Biochemist: The target is a secretion system C-terminal sorting domain-containing protein from Allomuricauda, and the binder is an antibody Fv.

Target sequence: MKKIYFVLLMALPLFSYGQDLVTVNNEPVQELKGFKMYPNPAYGSEVYITTETNGTKDVKVYDVFGEVVLTKRISTNTLDISRLVPGVYVLQVTERKKTMTRKLVVK

Starting Fv: VH: QVQLVQSGAEVKKPGSSVKVSCKASGGTYTNYIISWVRQAPGQGLEYLGWIRPETGSTKYNEKFKGRVTITADKSTSTAYMELSSLRSEDTAVYYCARLDENIEEFGVTFYWGQGTMVTVSS VL: DVVMTQSPLSLPVTLGQPASISCRSSQSFPEDIAEIYMYWFQQRPGQSPRRLIYKHSTLDSGVPDRFSGSGSGTDFTLKISRVEAEDVGVYYCMQLLQFPWTFGQGTKLEIK

Modelled complex:
């Protein structure tokens, strides 16, 4: 079990520090204009994430204890959440160096 | 209903180790963590670390790096915290706390054990 | 580490009078998720801590309505509108946002 987690950590970027919600949310100055995320609560396998720009987005999903449970770069407006168990999550979305954080409820 | 029962008080000599158990019963949620907090006499609360029994994932407070080991046995629903190289300043009540994600509250529900006094003296 | 600073640390109060405890975080709680990660605990003498308030302002089940919580950003407050004898104990604020999760130093409430 511990070896599996070490392998997953090794897949992260070399300059990745601890992925704490405080650090990420306290750094960005500008919000993503037009940010929408739906449906929330999510009952299916997908959520849609749109902005005024609708560019490529880097998405991190944290569980309520601050552990990253999903990391994805999306070039569409669709995030596959099929691997998330029912629960409360925090989504961090970065587009063109601007970051937005939102609660996600998966049912 | 979730209940946590900890092992009994311990008296230890400096340089030795202590292992405190925390047996959980009740509840239906399986993706919880078991965490460990200590409280020195007359002092505040301090986190040592946690384990997610479902996966075995752990996280440790860097202050205790190399001295604390947290484990879980799913078959007995018991978590353990071992603190090695004990010093007199490790004298404290050690609590286990189960943290359940609660969708209805958008938060975390805490269930506390009764505490285990660990005394380190010559 | 996120430092949680409580004031006052000692709070002698006359029965029936109000009490107020402040908690300041060394880092701002993000406005979009702040409610998930700020907690207040009560620890009565000789007992384990008890969750008193979650989401910085929501009372836990069985907590009397004379307790209230408020705050945002870095500044949070626990209030007791009318202190009763059963309220004696130590009160802790706690952040669950960044590990290691940290408590304030504690505020010891006593009846004078």
């Amino acid at each position: 079990m511990k070896k599996i987690y070490f392998v997953l950590l090794m897949a992260l970027p070399l300059f990745s520090y601890g992925q704490d919600l405080v650090t990420v949310n306290n750094e960005p100055v500008q919000e993503l204009k037009g940010f929408k995320m739906y449906p929330n609560p999510a009952y299916g396998s997908e959520v849609y994430i749109t902005t005024e720009t609708n560019g490529t987005k880097d998405v991190k999903v944290y569980d309520v204890f601050g552990e990253v449970v999903l990391t994805k770069r999306i070039s569409t407006n669709t995030l596959d959440i099929s691997r998330l168990v029912p629960g409360v999550y925090v989504l961090q979305v970065t587009e063109r160096k601007k970051t937005m954080t939102r609660k996600l409820v998966v049912k | 209903q979730v209940q946590l029962v900890q092992s009994g008080a311990e008296v230890k000599k400096p340089g030795s180790s202590v292992k405190v158990s925390c047996k959980a019963s009740g509840g239906t949620y399986t993706n919880y963590i078991i965490s460990w907090v200590r409280q020195a006499p007359g002092q505040g609360l301090e986190y040592l670390g946690w384990i997610r029994p479902e996966t075995g994932s752990t996280k440790y407070n860097e202050k205790f790096k190399g001295r604390v080991t947290i484990t879980a046995d799913k078959s007995t629903s018991t978590a353990y915290m071992e603190l090695s190289s004990l010093r007199s300043e490790d004298t404290a009540v050690y609590y286990c706390a189960r943290l359940d994600e609660n969708i209805e509250e958008f938060g975390v529900t805490f269930y506390w054990g009764q505490g285990t006094m660990v005394t380190v003296s010559s | 580490d996120v430092v949680m600073t409580q004031s006052p640390l000692s709070l002698p109060v006359t029965l029936g009078q109000p009490a107020s405890i402040s908690c300041r975080s060394s880092q701002s709680f993000p406005e979009d998720i702040a409610e998930i990660y700020m907690y207040w605990f009560q620890q009565r003498p000789g007992q384990s801590p008890r969750r008193l308030i979650y989401k910085h302002s929501t009372l836990d089940s069985g907590v009397p309505d004379r307790f209230s919580g408020s705050g945002s950003g870095t500044d949070f407050t626990l209030k007791i509108s009318r202190v009763e004898a059963e309220d004696v104990g130590v009160y802790y604020c706690m952040q669950l946002l960044q590990f290691p999760w940290t408590f304030g130093q504690g505020t010891k409430l006593e009846i004078k």

What is the site like?

Structural biologist: Its strands and loops present hydrophobic residues, including Val64, Phe65, Val88, Val90 and Val105, alongside acidic Asp63 and Glu67 and basic Arg102 and Lys103. Binder residues carry HC or LC, for heavy or light chain, and are numbered sequentially along each chain; unprefixed residues are the target's. None of these binders has been made or assayed, and all structures and outcomes are computed.

Biochemist: The first step is HC p.Ile33Val, in CDR-H1. How does it compare with the start?

Structural biologist: It ranks higher and becomes the incumbent, the design that the next edit builds on. Valine is one carbon smaller but rests against Phe65 as isoleucine does. The pose shifts: HC Arg52 replaces HC Lys59 in a salt bridge to Glu67, HC Ser57 gains a hydrogen bond to that glutamate, and light-chain contacts with Asp20 and Leu21 are lost. The smaller side chain may let the Fv settle differently around Phe65.

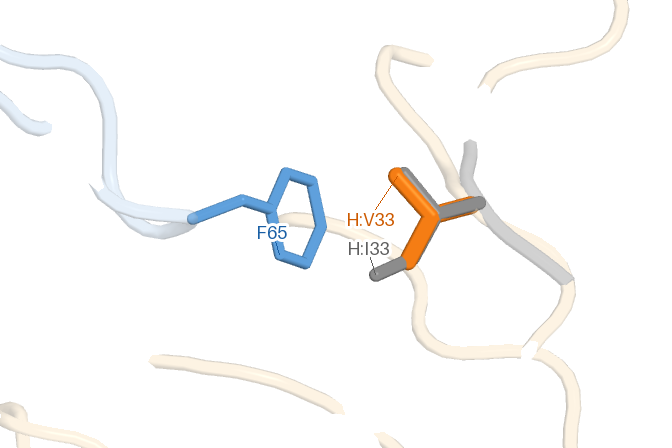
HC p.Ile33Val beside Phe65, with the old binder laid onto the new pose, the old side chain gray, the new one orange and the target residue blue. Only one of the repeated predictions is pictured each time, with dashes for its possible hydrogen bonds; the discussion ignores those that don't recur across predictions.

Biochemist: What about HC p.Phe106Glu, in CDR-H3?

Structural biologist: It is predicted to stabilize the complex and is carried forward. Phenylalanine lies against Val105; glutamate keeps that contact and adds a salt bridge to Lys103. Its methylenes can meet the valine while its carboxylate pairs with the lysine, which probably suits this mixed surface. The pose also moves, bringing HC Ile103 against Lys107, so the bridge may not be the whole explanation.

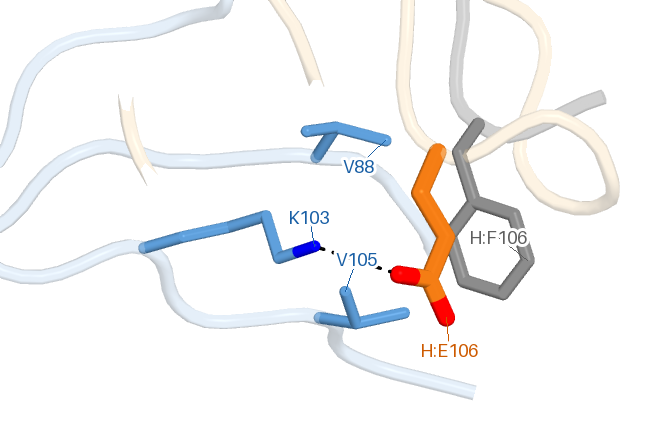
HC p.Phe106Glu with target Val88, Lys103 and Val105.

Biochemist: How does HC p.Glu54Thr fare in CDR-H2?

Structural biologist: Predicted binding is essentially unchanged, so the incumbent stays. Neither residue has a steady partner on the target, which may be why removing the charge matters little. Elsewhere, HC Glu101 loses its packing against Val88 without evident cost.

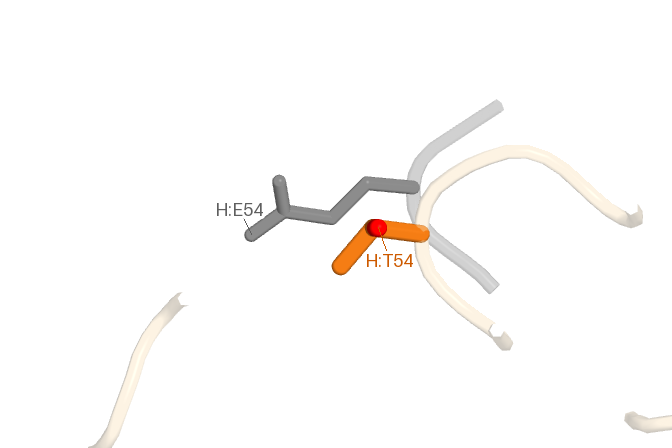
HC p.Glu54Thr, with no target residue near enough to draw.

Biochemist: And HC p.Val108Phe, in CDR-H3?

Structural biologist: It ranks about level with the incumbent and is not kept. Both side chains sit against Val64 and Phe65. There seems to be room for the ring, but its extra bulk reaches no new partner.

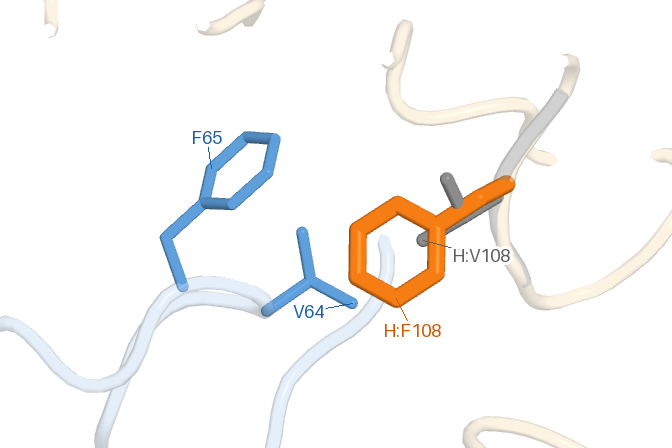
HC p.Val108Phe with target Val64 and Phe65, the old binder laid onto the new pose.

Biochemist: What does LC p.Phe99His do in CDR-L3?

Structural biologist: The calculation has no real preference, and phenylalanine stays. Neither ring engages the target consistently. HC Glu106 picks up packing against Lys103, but that brings no clear benefit.

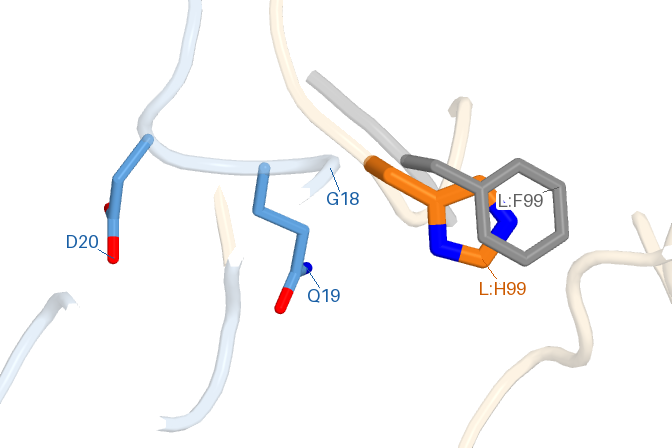
LC p.Phe99His with target Gly18, Gln19 and Asp20.

Biochemist: Back in CDR-H3, what comes of HC p.Asn102Asp?

Structural biologist: There is neither a predicted gain nor a loss, so the edit is set aside. Asparagine and aspartate are similar in shape, and each only grazes Val88. The new charge finds no salt bridge. Packing of HC Asn31 on Phe65 and HC Glu101 on Val88 drops away, apparently harmlessly.

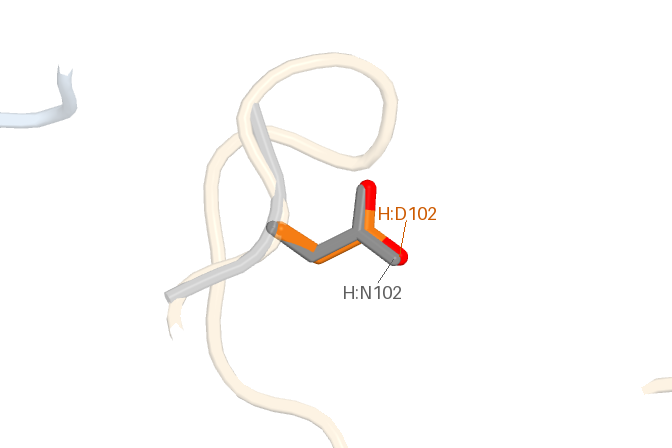
HC p.Asn102Asp, with no target residue within drawing range.

Biochemist: And HC p.Leu99Lys, in the same loop?

Structural biologist: That is strongly disfavored by the calculation, and the incumbent keeps its leucine, which nestles against Phe65. The lysine variant cannot be placed reliably on the target, so its contacts are unknown. A plausible inference is that it puts a charge where a nonpolar side chain meets an aromatic ring, and burying a charge without a partner is costly.

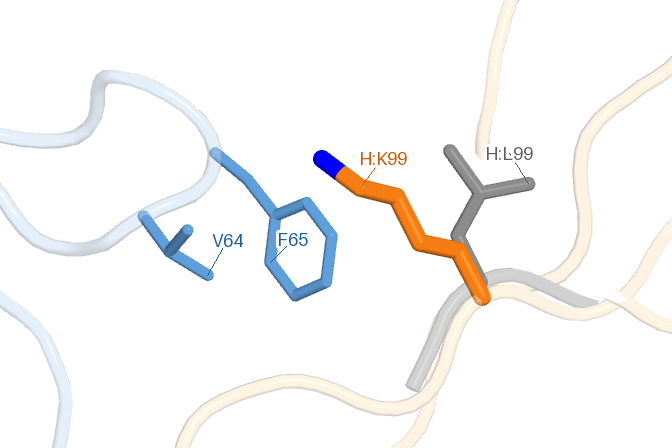
HC p.Leu99Lys with target Val64 and Phe65, the variant laid onto the earlier design's pose.

Biochemist: The next step is LC p.Ile33Trp, in CDR-L1. What happens?

Structural biologist: Predicted binding is reduced, and the edit is dropped. Tryptophan touches Val90 and Thr101 just as isoleucine does, but the pose changes. HC Glu106 takes over from HC Glu101 in packing against Val88, HC Ile103 leaves Lys107, and LC Asp32 loses a hydrogen bond to the Lys103 backbone. The bulky indole may fit only by displacing the rest of the interface.

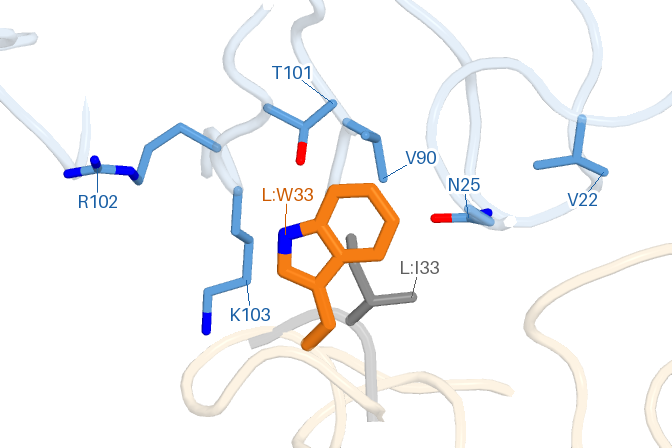
LC p.Ile33Trp among target residues including Val90, Thr101, Arg102 and Lys103.

Biochemist: What about LC p.His56Val, in CDR-L2?

Structural biologist: It gives a predicted gain and joins the incumbent. Neither histidine nor valine makes a lasting target contact. Elsewhere, LC Pro30 now packs against Thr101, LC Ile33 against Arg102 and HC Glu106 against Lys103, while the LC Asp32 hydrogen bond to the Lys103 backbone goes. An indirect effect on the neighboring loops is possible, but the contacts do not show how it would arise.

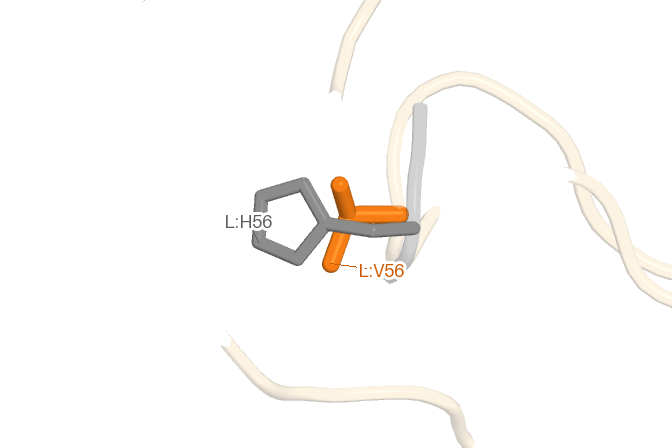
LC p.His56Val, with no target residue close enough to show.

Biochemist: How does HC p.Ser57Asn compare, in CDR-H2?

Structural biologist: It ranks about the same, so serine remains. Serine hydrogen-bonds to Glu67, whereas asparagine merely brushes it, in a shifted pose that also parts HC Asn31 from Phe65. That hydrogen bond looks dispensable, perhaps because HC Arg52 still pairs with Glu67.

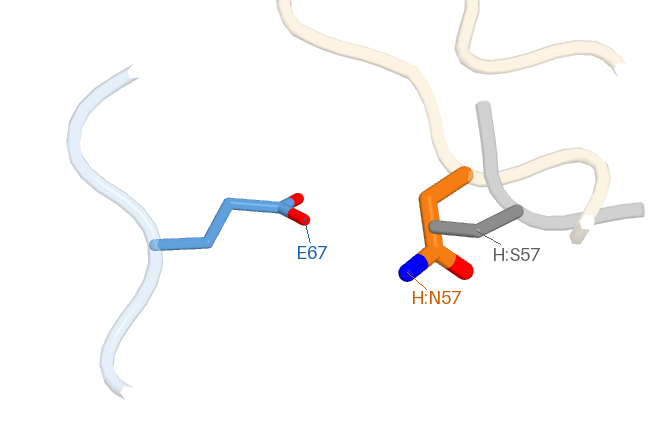
HC p.Ser57Asn beside target Glu67.

Biochemist: And LC p.Ile33Lys, in CDR-L1?

Structural biologist: It is predicted to destabilize the complex and is not adopted. Lysine still reaches Val90 and Thr101 but lacks isoleucine's contact with Arg102. The pose shifts, and Glu67 trades its salt bridge with HC Arg52 for one with HC Lys59. A flexible, positive side chain is probably a poor match for a nonpolar spot beside Arg102 and Lys103.

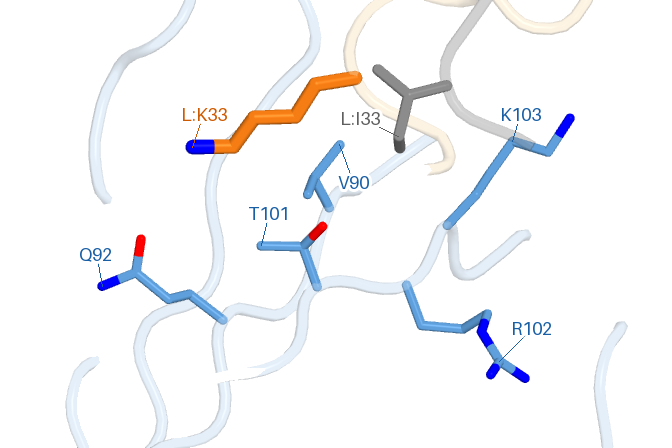
LC p.Ile33Lys with target Val90, Gln92, Thr101, Arg102 and Lys103.

Biochemist: What of the opposite charge, LC p.Ile33Asp?

Structural biologist: It too ranks lower than the incumbent, so isoleucine stays. Aspartate makes a hydrogen bond to the Lys103 backbone but gives up the packing against Val90, Thr101 and Arg102, and LC Pro30 comes off Thr101. Repulsion from the basic residues therefore cannot explain every result here. Taken together, tryptophan, lysine and aspartate suggest that this position prefers a hydrophobic side chain of moderate size.

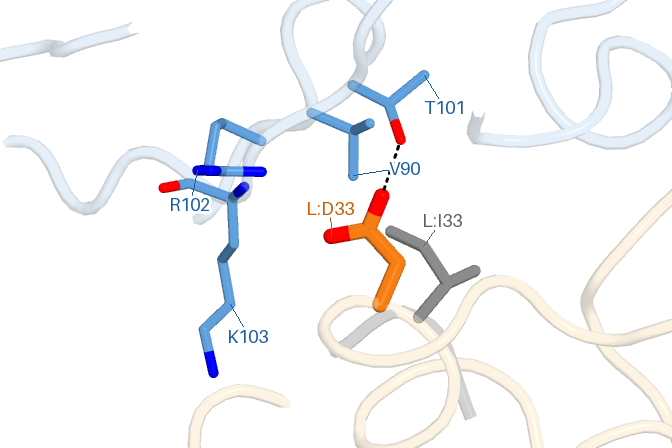
LC p.Ile33Asp with target Val90, Thr101, Arg102 and Lys103, the old binder laid onto the new pose.

Biochemist: What does HC p.Ile103Leu do in CDR-H3?

Structural biologist: It leaves predicted binding about where it is, and the incumbent stands. Isoleucine lies across Pro86, Gly87 and Lys107; leucine holds on to Gly87 and Lys107 but loses Pro86. This part of the site appears to tolerate a change in branching.

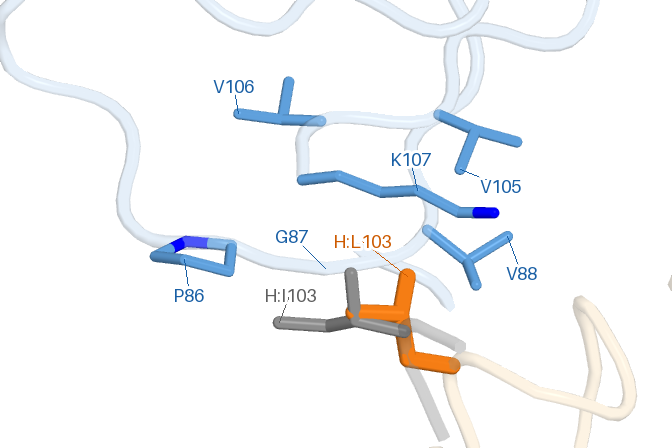
HC p.Ile103Leu among target residues including Pro86, Gly87 and Lys107.

Biochemist: And HC p.Gly107Ala, further along that loop?

Structural biologist: The calculation neither favors nor disfavors it, so glycine is retained. Glycine skims Val64 and Val88, and alanine skims only Val88. The pose adjusts and HC Glu106 loses its packing against Lys103, though not its salt bridge. The added methyl seems to be accommodated without making a useful contact.

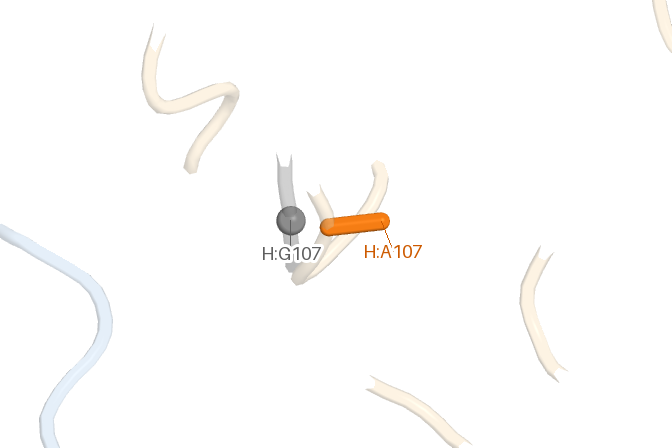
HC p.Gly107Ala, with no target residue near enough to appear.

Biochemist: How about HC p.Ser57Gln, in CDR-H2?

Structural biologist: It roughly ties with the incumbent and is not carried forward. Glutamine preserves the hydrogen bond to Glu67 and also packs against it, while HC Lys59 replaces HC Arg52 as that residue's salt-bridge partner. Serine, asparagine and glutamine all rank alike, which suggests Glu67 can be satisfied in several ways.

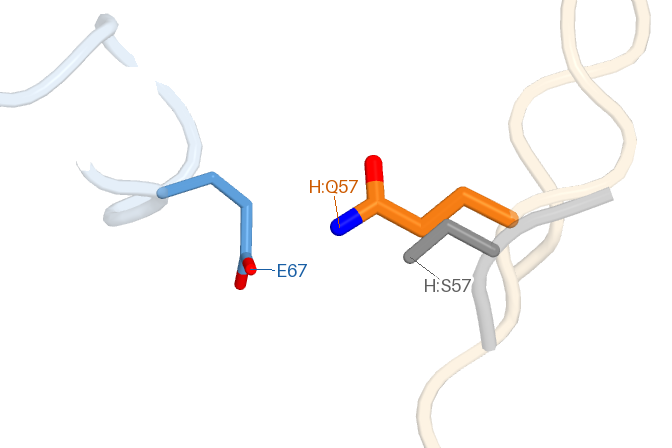
HC p.Ser57Gln beside target Glu67.

Biochemist: Which design ranks highest overall?

Structural biologist: The one combining HC p.Ile33Val, HC p.Phe106Glu and LC p.His56Val. It shows a large predicted gain over the start, and its interface is modelled with confidence.

Its sequence: VH: QVQLVQSGAEVKKPGSSVKVSCKASGGTYTNYVISWVRQAPGQGLEYLGWIRPETGSTKYNEKFKGRVTITADKSTSTAYMELSSLRSEDTAVYYCARLDENIEEEGVTFYWGQGTMVTVSS VL: DVVMTQSPLSLPVTLGQPASISCRSSQSFPEDIAEIYMYWFQQRPGQSPRRLIYKVSTLDSGVPDRFSGSGSGTDFTLKISRVEAEDVGVYYCMQLLQFPWTFGQGTKLEIK

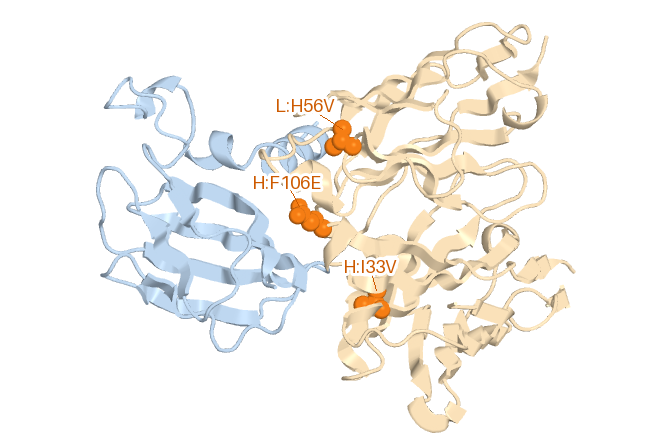
The whole final complex, with the target pale blue, the binder pale orange and the side chains that differ from the start as orange spheres.

Biochemist: So what does this target want from a binder?

Structural biologist: The predictions favor a nonpolar center bordered by complementary charges. In the model, HC Val33, HC Leu99, HC Val108 and LC Trp101 gather around Phe65, while LC Ile33 and LC Tyr37 cover Val90. HC Glu101 and LC Tyr37 hydrogen-bond to the backbones of Val88 and Val64, respectively. At the border, HC Arg52 pairs with Asp63 and Glu67, LC Asp32 with Arg102, and both LC Glu35 and HC Glu106 with Lys103. Many of these positions are never varied, so their importance is inferred from contacts alone.

Where alternatives are compared, the calculation prefers the smaller valine at HC 33, leucine at HC 99, an acid that reaches Lys103 at HC 106, isoleucine at LC 33 and, for unclear reasons, valine at LC 56. It tolerates the polar swaps at HC 57 and the hydrophobic ones at HC 103 and HC 108. The predictions argue against either charge or a bulky ring at LC 33, and most strongly against lysine at HC 99, beside Phe65.